# Side-chain edits in a minibinder against RuvC

The target is the crossover junction endodeoxyribonuclease RuvC from Bacillota.

Target sequence: MRILGIDPGIGTMGYGVVDSDGGQYKAVDYGVVKTCKEDSLPLRLSDVEKAMYALFEKFNPDEMAVEELFFTKNITTGIAVAEARGVILLCGRKCLGDKIFEYTPNQIKQALTGTGSADKRQMQIMTQMILNLPKRPSPDDAADALAVALTHAQTGRLSEQFKVGGLNLGKK

Starting binder sequence: MKVKLFNSLEEVKADPEFQALKRRYGQPSFQIESEFSPNLFYYRDDSGQHYLFFGFSTSTPEENEEFADEVAKRLEAR

The two are predicted to dock like this:
């Protein structure tokens, strides 16, 4: 099964692609999409859409996993990220139907390190070790997206509860 | 849409047309950076011409051409 992980963003969006087969995980690729800061928001969102279709064409994933938004500090920055995430989810719906999942930062940390309090370096080291990468993944947005994909791969058959739009049913 | 294929990121950066677009517009409209597979650069110019540059590193020329053509078709249809 091939999973596309996304770290949402407007200026920089992270992506990571993981193949999962019987509890074995392989990093297919990871990286970032960058849009032009000089372009208007609608044009940048259009470019996010174009980039998403390029990623779907290149990797042909079976499922998509996206980091859930968690606003702690910057409401204005969070709004722009949420708008980009909306475009990402729409592209995912058009290409993958209902095979779209989301994970909180704490769920990702718990899945990869066994604790919800892991720092970014610890997360990147665990991602490197589990995927047997030659170096710690970079930049941070790409590493985060790869960690989302890996979390989804490790969740396996339990992932149904993490489908977008049903995420709070298990927490009520 | 104009599609240009190269065997490396360095060849993309050396291309006279890519250099002209970079001098005029600065950063691409968007780009996809990848650890193991091709980098993609997308420019729009003032005349309405769109450019896709692919820097391939490991794929065969035939596979690269087929992929680039499909990406270009999808972007034009959108």
């Amino acid at each position: 099964m091939r999973i596309l992980g996304i770290d949402p963003g407007i200026g920089t969006m992270g992506y990571g692609v993981v193949d999962s087969d019987g509890g074995q995980y392989k990093a297919v690729d990871y990286g970032v999409v960058k849009t032009c800061k000089e372009d208007s928001l609608p044009l940048r969102l259009s470019d996010v859409e174009k980039a998403m279709y390029a990623l779907f064409e290149k990797f042909n994933p079976d499922e998509m996993a996206v980091e859930e938004l968690f606003f702690t500090k910057n409401i204005t920055t969070g709004i722009a990220v949420a708008e980009a995430r909306g475009v990402i989810l729409l592209c995912g719906r058009k290409c993958l139907g209902d095979k779209i999942f989301e994970y909180t930062p704490n769920q990702i940390k718990q899945a990869l390190t066994g604790t919800g309090s892991a720092d970014k370096r610890q997360m990147q080291i665990m991602t490197q070790m589990i995927l047997n990468l030659p170096k710690r993944p970079s930049p941070d947005d790409a590493a985060d997206a790869l960690a989302v994909a890996l979390t989804h791969a490790q969740t396996g058959r339990l992932s149904e509860q993490f489908k977008v739009g049903g995420l709070n049913l298990g927490k009520k | 849409m104009k599609v240009k294929l190269f065997n490396s990121l360095e060849e993309v950066k050396a291309d006279p047309e890519f250099q002209a677009l970079k001098r005029r517009y600065g950063q691409p409209s968007f780009q996809i950076e990848s650890e193991f597979s091709p980098n993609l650069f997308y420019y729009r110019d003032d005349s309405g011409q769109h450019y896709l540059f692919f820097g391939f590193s490991t794929s065969t020329p035939e596979e690269n051409e087929e992929f680039a053509d499909e990406v270009a078709k999808r972007l034009e249809a959108r």

All the structures and binding outcomes described here were computed, and none was measured.

## Strand 2 and its neighbours

Round 1 tried E33W/S37E, which was predicted to be neutral for binding. On the binder's strand 2, E33 had made a backbone hydrogen bond with target V32 and a salt bridge with target K34. Tryptophan kept the former, lost the latter and added a backbone bond to target Y15. In the following loop, binder S37 had bonded to target D29, whereas E37 bonded through its backbone to target K58. These exchanges may have balanced out, and the start remained the best design so far.

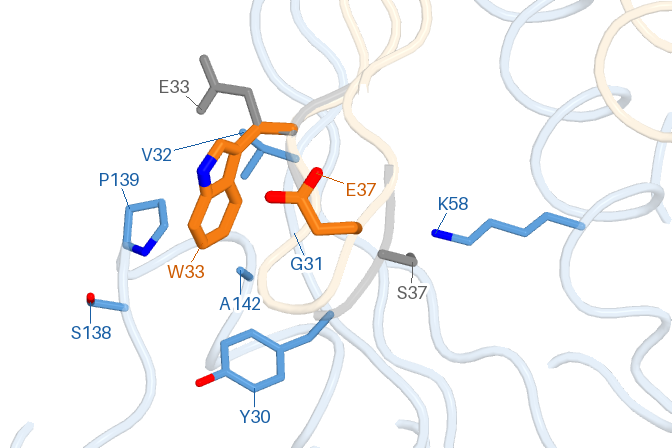
E33W/S37E near target Y30, V32 and K58, with old side chains in gray, new ones in orange and target residues in blue. The close-ups each come from a single predicted structure, whose polar contacts are dashed; the discussion ignores those that don't recur across predictions.

Engineering F30Q/E33S into the binder in round 2 gave the target a far looser predicted partner. Binder F30 had rested against target T35 and the helical residues D47, K50 and A51. The variant could not be placed reliably, so its contacts are unknown. Since position 33 had just tolerated losing its charge, I suspect the replacement of a well-packed ring by a polar amide, although neither edit was tested alone.

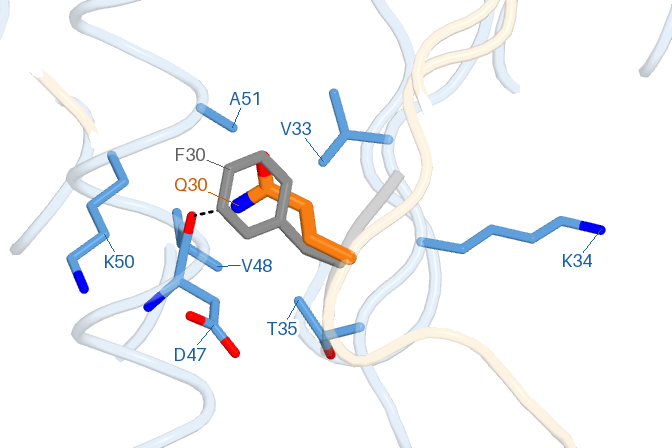
F30Q among target T35, D47, K50 and A51.

In round 3, the prediction marked I32D as strongly affinity-reducing. This strand 2 isoleucine had nestled against target V33, A51 and L55, and with aspartate there was no trustworthy model of the complex. The likely cause is the cost of stripping water from a carboxylate and setting it among hydrophobic side chains that cannot compensate for its charge.

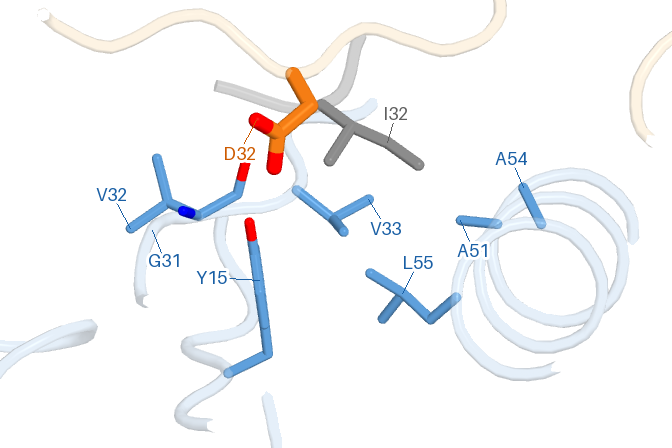
I32D laid onto the earlier design's pose, near target Y15, V33, A51 and L55.

Round 4 tested Q31R, and the predicted outcome was essentially no change in affinity. Both residues made the same backbone hydrogen bond from strand 2 to target K34. Arginine also lay against that lysine, bringing like charges together, so any gain in packing may have been offset by repulsion. The edit was not kept.

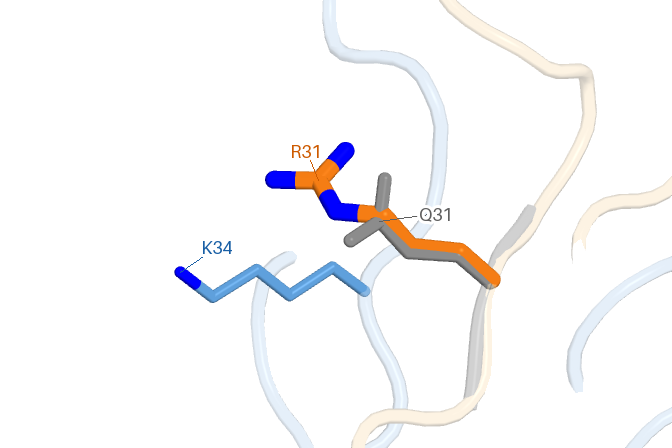
Q31R beside target K34.

Where S29Y/L75N was made, in round 5, predicted affinity fell steeply. Binder S29 had paired its backbone with target C36, while L75, on the binder's helix 3, had leaned on target K50. No dependable arrangement emerged for the variant. Tyrosine may have crowded the end of the strand, or asparagine may have given up useful nonpolar contact, and this round cannot separate the two.

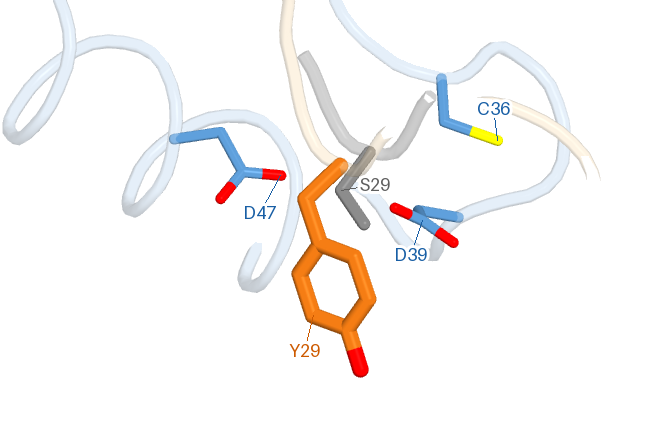
S29Y near target C36, D39 and D47.

## The loop after strand 2 and the C-terminus

With F36I/R78L in place in round 6, modelled binding was about the same as for the best design so far, still the starting sequence. In the binder's loop, I36 preserved the packing and backbone bond that phenylalanine had made with target D29. At the C-terminus, R78 had lacked a steady partner, whereas leucine settled against target E49, K50 and Y53. Meanwhile binder S34 switched from target Y15 to D29, and binder E35 lost its backbone bond to that aspartate. The extra packing brought no evident net benefit.

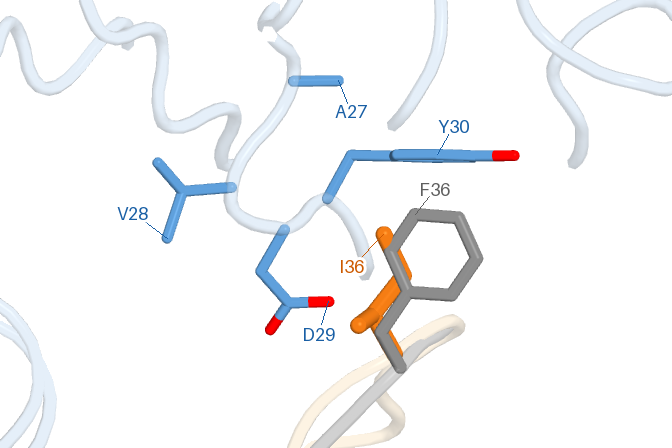
F36I alongside target A27, V28, D29 and Y30.

For binding to the target, R78Y in round 7 was computed to be neutral. The binder's terminal tyrosine lay against target Y53, where arginine had made no lasting contact. Chain ends are often mobile, and the cost of holding one still may cancel the benefit of a small aromatic contact.

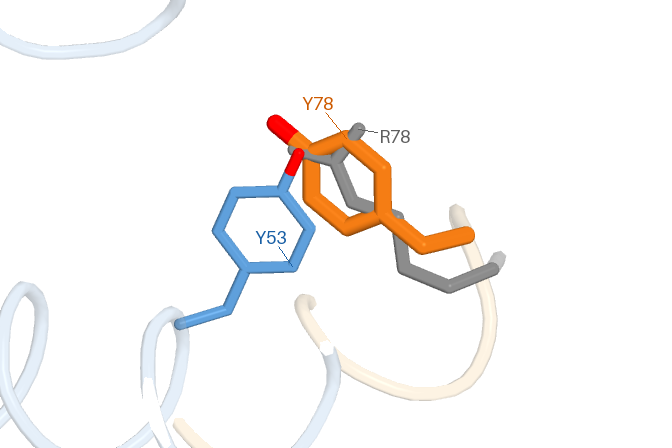
R78Y beside target Y53.

Round 8 built in E33F/E35Q, and the target was predicted to find the binder a largely unchanged partner. The salt bridges from binder E33 to target K34 and from binder E35 to target K135 both disappeared. However, F33 still covered target V32 and K34, Q35 still rested on target Y30, and the backbone bonds survived. This stretch seems to depend more on its main chain than on its charges. The starting design was again retained.

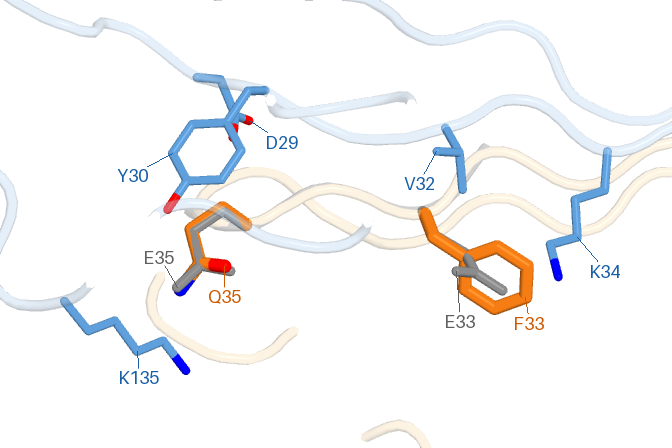
E33F/E35Q with target D29, Y30, V32, K34 and K135.

## Along strand 2 and its flanking loops

In round 9, S29G was classed as affinity-enhancing in the prediction. Glycine kept serine's backbone hydrogen bond to target C36, and the only other change was that binder F30 lost contact with target T35. The contacts therefore do not explain the gain, though removing the side chain may let the strand's entrance sit with less strain. This variant became the best design so far.

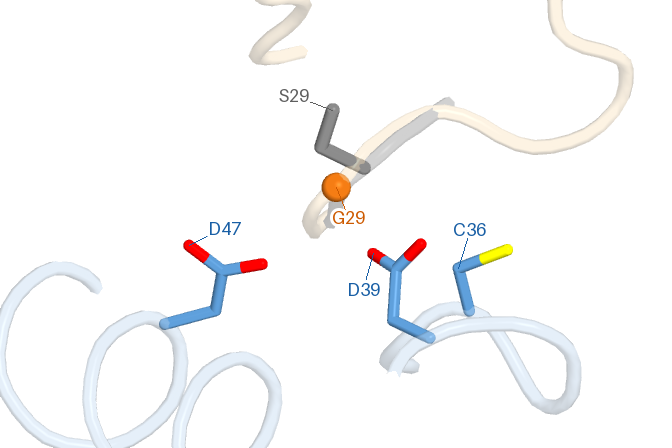
S29G near target C36, D39 and D47.

Round 10 added P28I/Q31K to that design, with a loss of affinity as the predicted outcome. Binder loop residue 28 only grazed target C36, whether proline or isoleucine. Binder K31 kept the backbone bond to target K34 and added packing against it. Elsewhere, binder F30 regained target T35, while binder V71 left target A54. Since arginine had been tolerated at position 31, losing proline's rigidity is a plausible cause, but the lysine cannot be excluded.

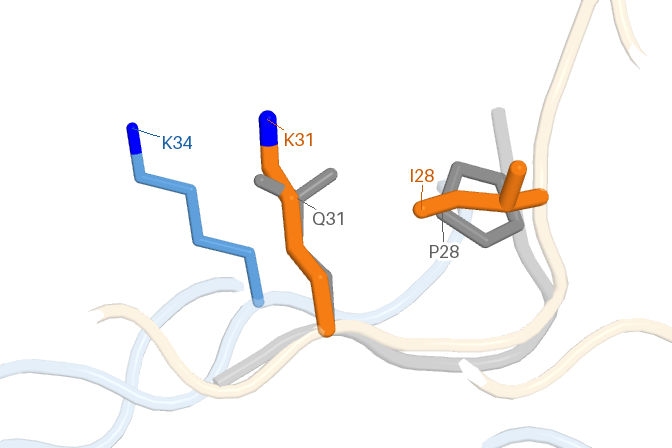
P28I/Q31K, with target K34 drawn.

When S34I/R74I was made in round 11, the binder's expected affinity dropped sharply. S34 on strand 2 had hydrogen-bonded to target Y15, and R74 on helix 3 had lain against target Y53 while forming a salt bridge with target E57. An isoleucine side chain can supply neither polar interaction. Either loss could matter, but the variant gave no reliable structure to inspect.

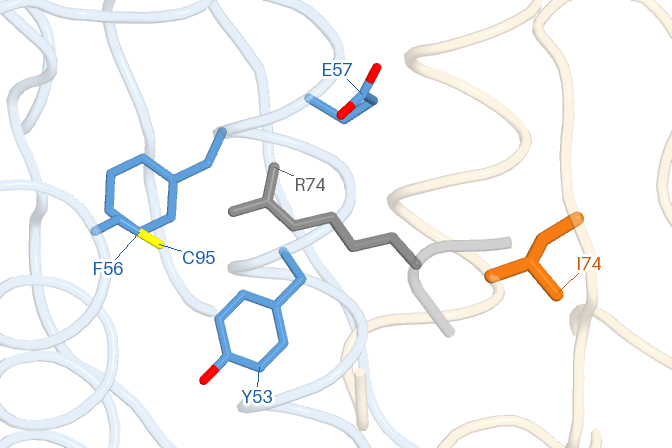
R74I laid onto the earlier design's pose, near target Y53, F56, E57 and C95.

With I32Y/E70N in place in round 12, predicted binding was weaker than for the best design so far. Binder Y32 kept isoleucine's packing partners, reached target A54, and hydrogen-bonded to the backbone of target A51 and L55. On helix 3, N70 replaced a like-charge approach to target E57 with a hydrogen bond. Yet binder S37 lost its backbone bond to target D29, and binder V71 lost contact with target A54. Perhaps the larger ring wedged neighbouring parts of the interface apart, though the edits were not separated.

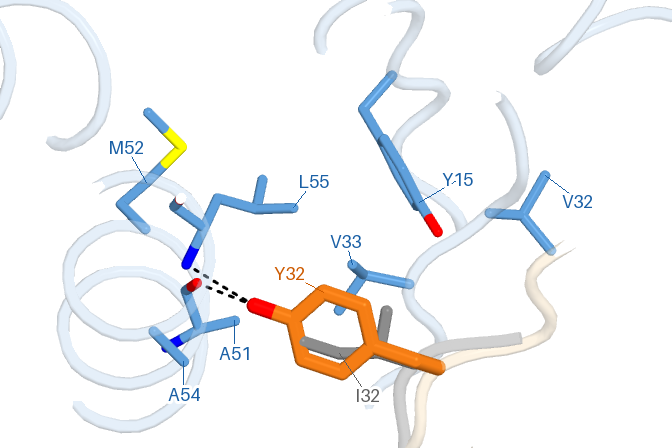
I32Y among target Y15, V33, A51, A54 and L55.

Round 13 repeated F36I/R78L, now on the S29G background, and the pair was predicted to be neutral for binding. Binder I36 again preserved the contacts with target D29. Here binder R78 already touched target Y53, and leucine extended that footprint to target E49 and K50. Binder S34 gained a bond to target D29 as binder E35 lost one, and binder I32 drew away from target V33. As before, these may have been even trades, and neither edit was carried forward.

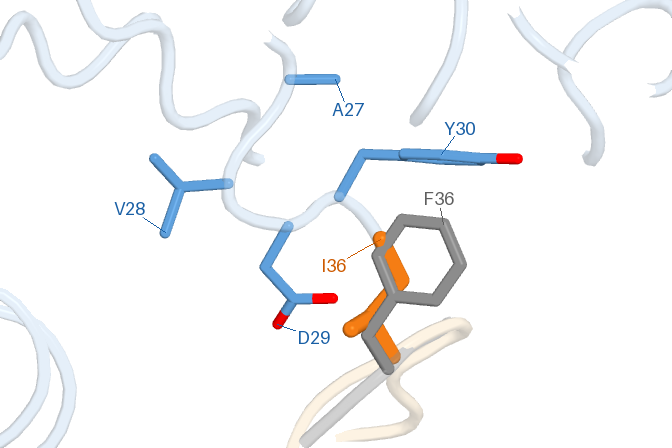
F36I next to target A27, V28, D29 and Y30.

Engineering in Q27W/G29T for round 14 made the binder a much looser partner in the prediction. Binder Q27, in the loop before strand 2, had packed against target C36, which tryptophan merely brushed. Threonine lost glycine's backbone bond to that cysteine and made only glancing contact with target T35, C36 and D47. Binder R44 also came close to the like charge of target K50. Limited room at position 29 would fit the glycine, serine, threonine and tyrosine results, although both larger residues arrived with another edit.

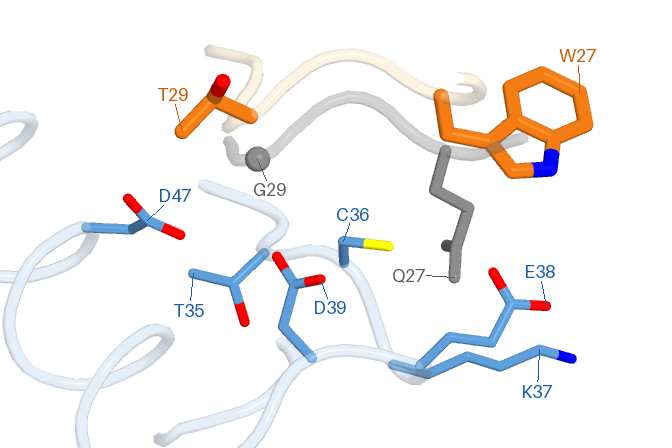
Q27W/G29T near target T35, C36, K37 and D47.

## Helix 3 and strand 3 against the target helix

In round 15, the prediction marked F67Y/E70R as strongly affinity-enhancing. On the binder's helix 3, Y67 lay against target E57 and K58, just as phenylalanine had. Binder E70 had held a negative charge near target E57, whereas arginine formed a salt bridge with it and hydrogen-bonded to its backbone. Turning repulsion into attraction is the natural explanation, though the tyrosine may have contributed. Both edits joined S29G in the best design so far.

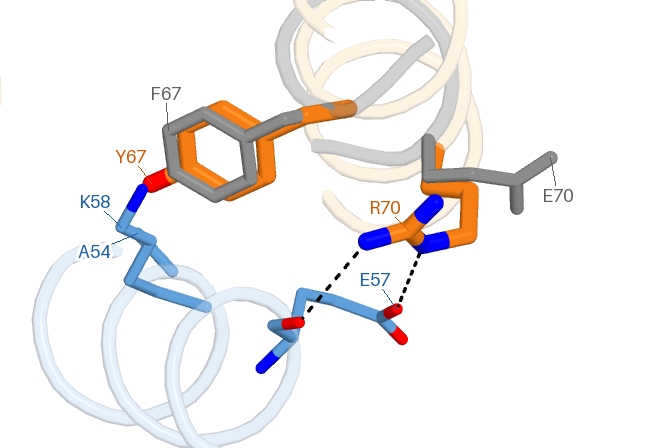
F67Y/E70R facing target A54, E57 and K58.

Round 16 tested P38F/H50E, and the predicted outcome was a large gain of affinity. On the binder's strand 3, P38 had scarcely reached target K58, while phenylalanine packed against both K58 and F59. On strand 4, binder H50 had no consistent partner, and glutamate just skimmed target K50. Strand 2 also adjusted: I32 exchanged target V33 for Y15, E33 gained a backbone bond to that tyrosine, and S34 switched from it to target D29. The aromatic packing looks the likelier source of the gain, but charge attraction to the lysine could also have helped. Both edits were kept.

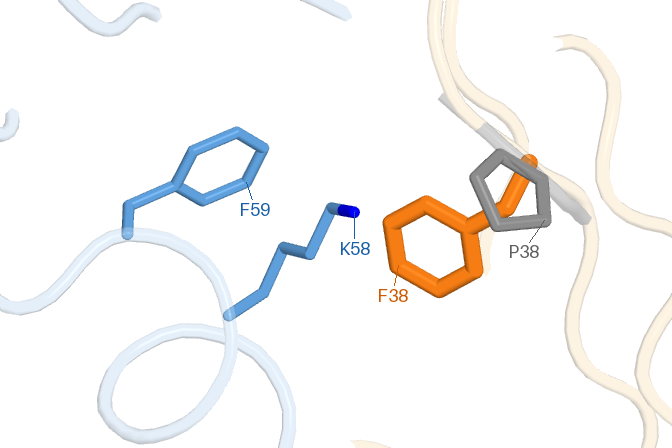
P38F beside target K58 and F59.

## The whole interface

The best design overall carried S29G/P38F/H50E/F67Y/E70R. It was predicted to bind far better than the start, with a confidently modelled interface.

Final binder sequence: MKVKLFNSLEEVKADPEFQALKRRYGQPGFQIESEFSFNLFYYRDDSGQEYLFFGFSTSTPEENEEYADRVAKRLEAR

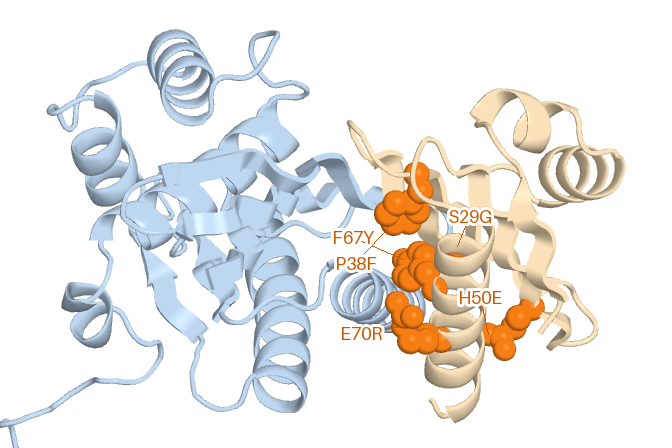
The whole final complex, with the target in pale blue, the binder in pale orange and the side chains that differ from the start as orange spheres.

The predictions favor a binder whose strand 2 pairs with the target's backbone, running from binder G29 at target C36 to binder E35 at target Y30. Along it, they favor glycine at position 29 and hydrophobic side chains at 30 and 32, with phenylalanine and isoleucine meeting the target helix around A51. Binder positions 31, 33, 35, 36, 37 and 78 each tolerated at least one substitution, and extra packing at the C-terminus brought no predicted gain.

Against the target helix, the favored binder has positive charges at 70 and 74 facing target E57, aromatic rings at 38 and 67 near target K58, and possibly an acid at 50 near target K50. These preferences come from paired edits, so the individual contributions remain uncertain.

The clearest thing to avoid is a buried negative charge at binder position 32. With less certainty, the predictions also argue against bulk at 29, a polar residue at 30, an oversized ring at 32, and removing the polar side chains at 34 and 74 together.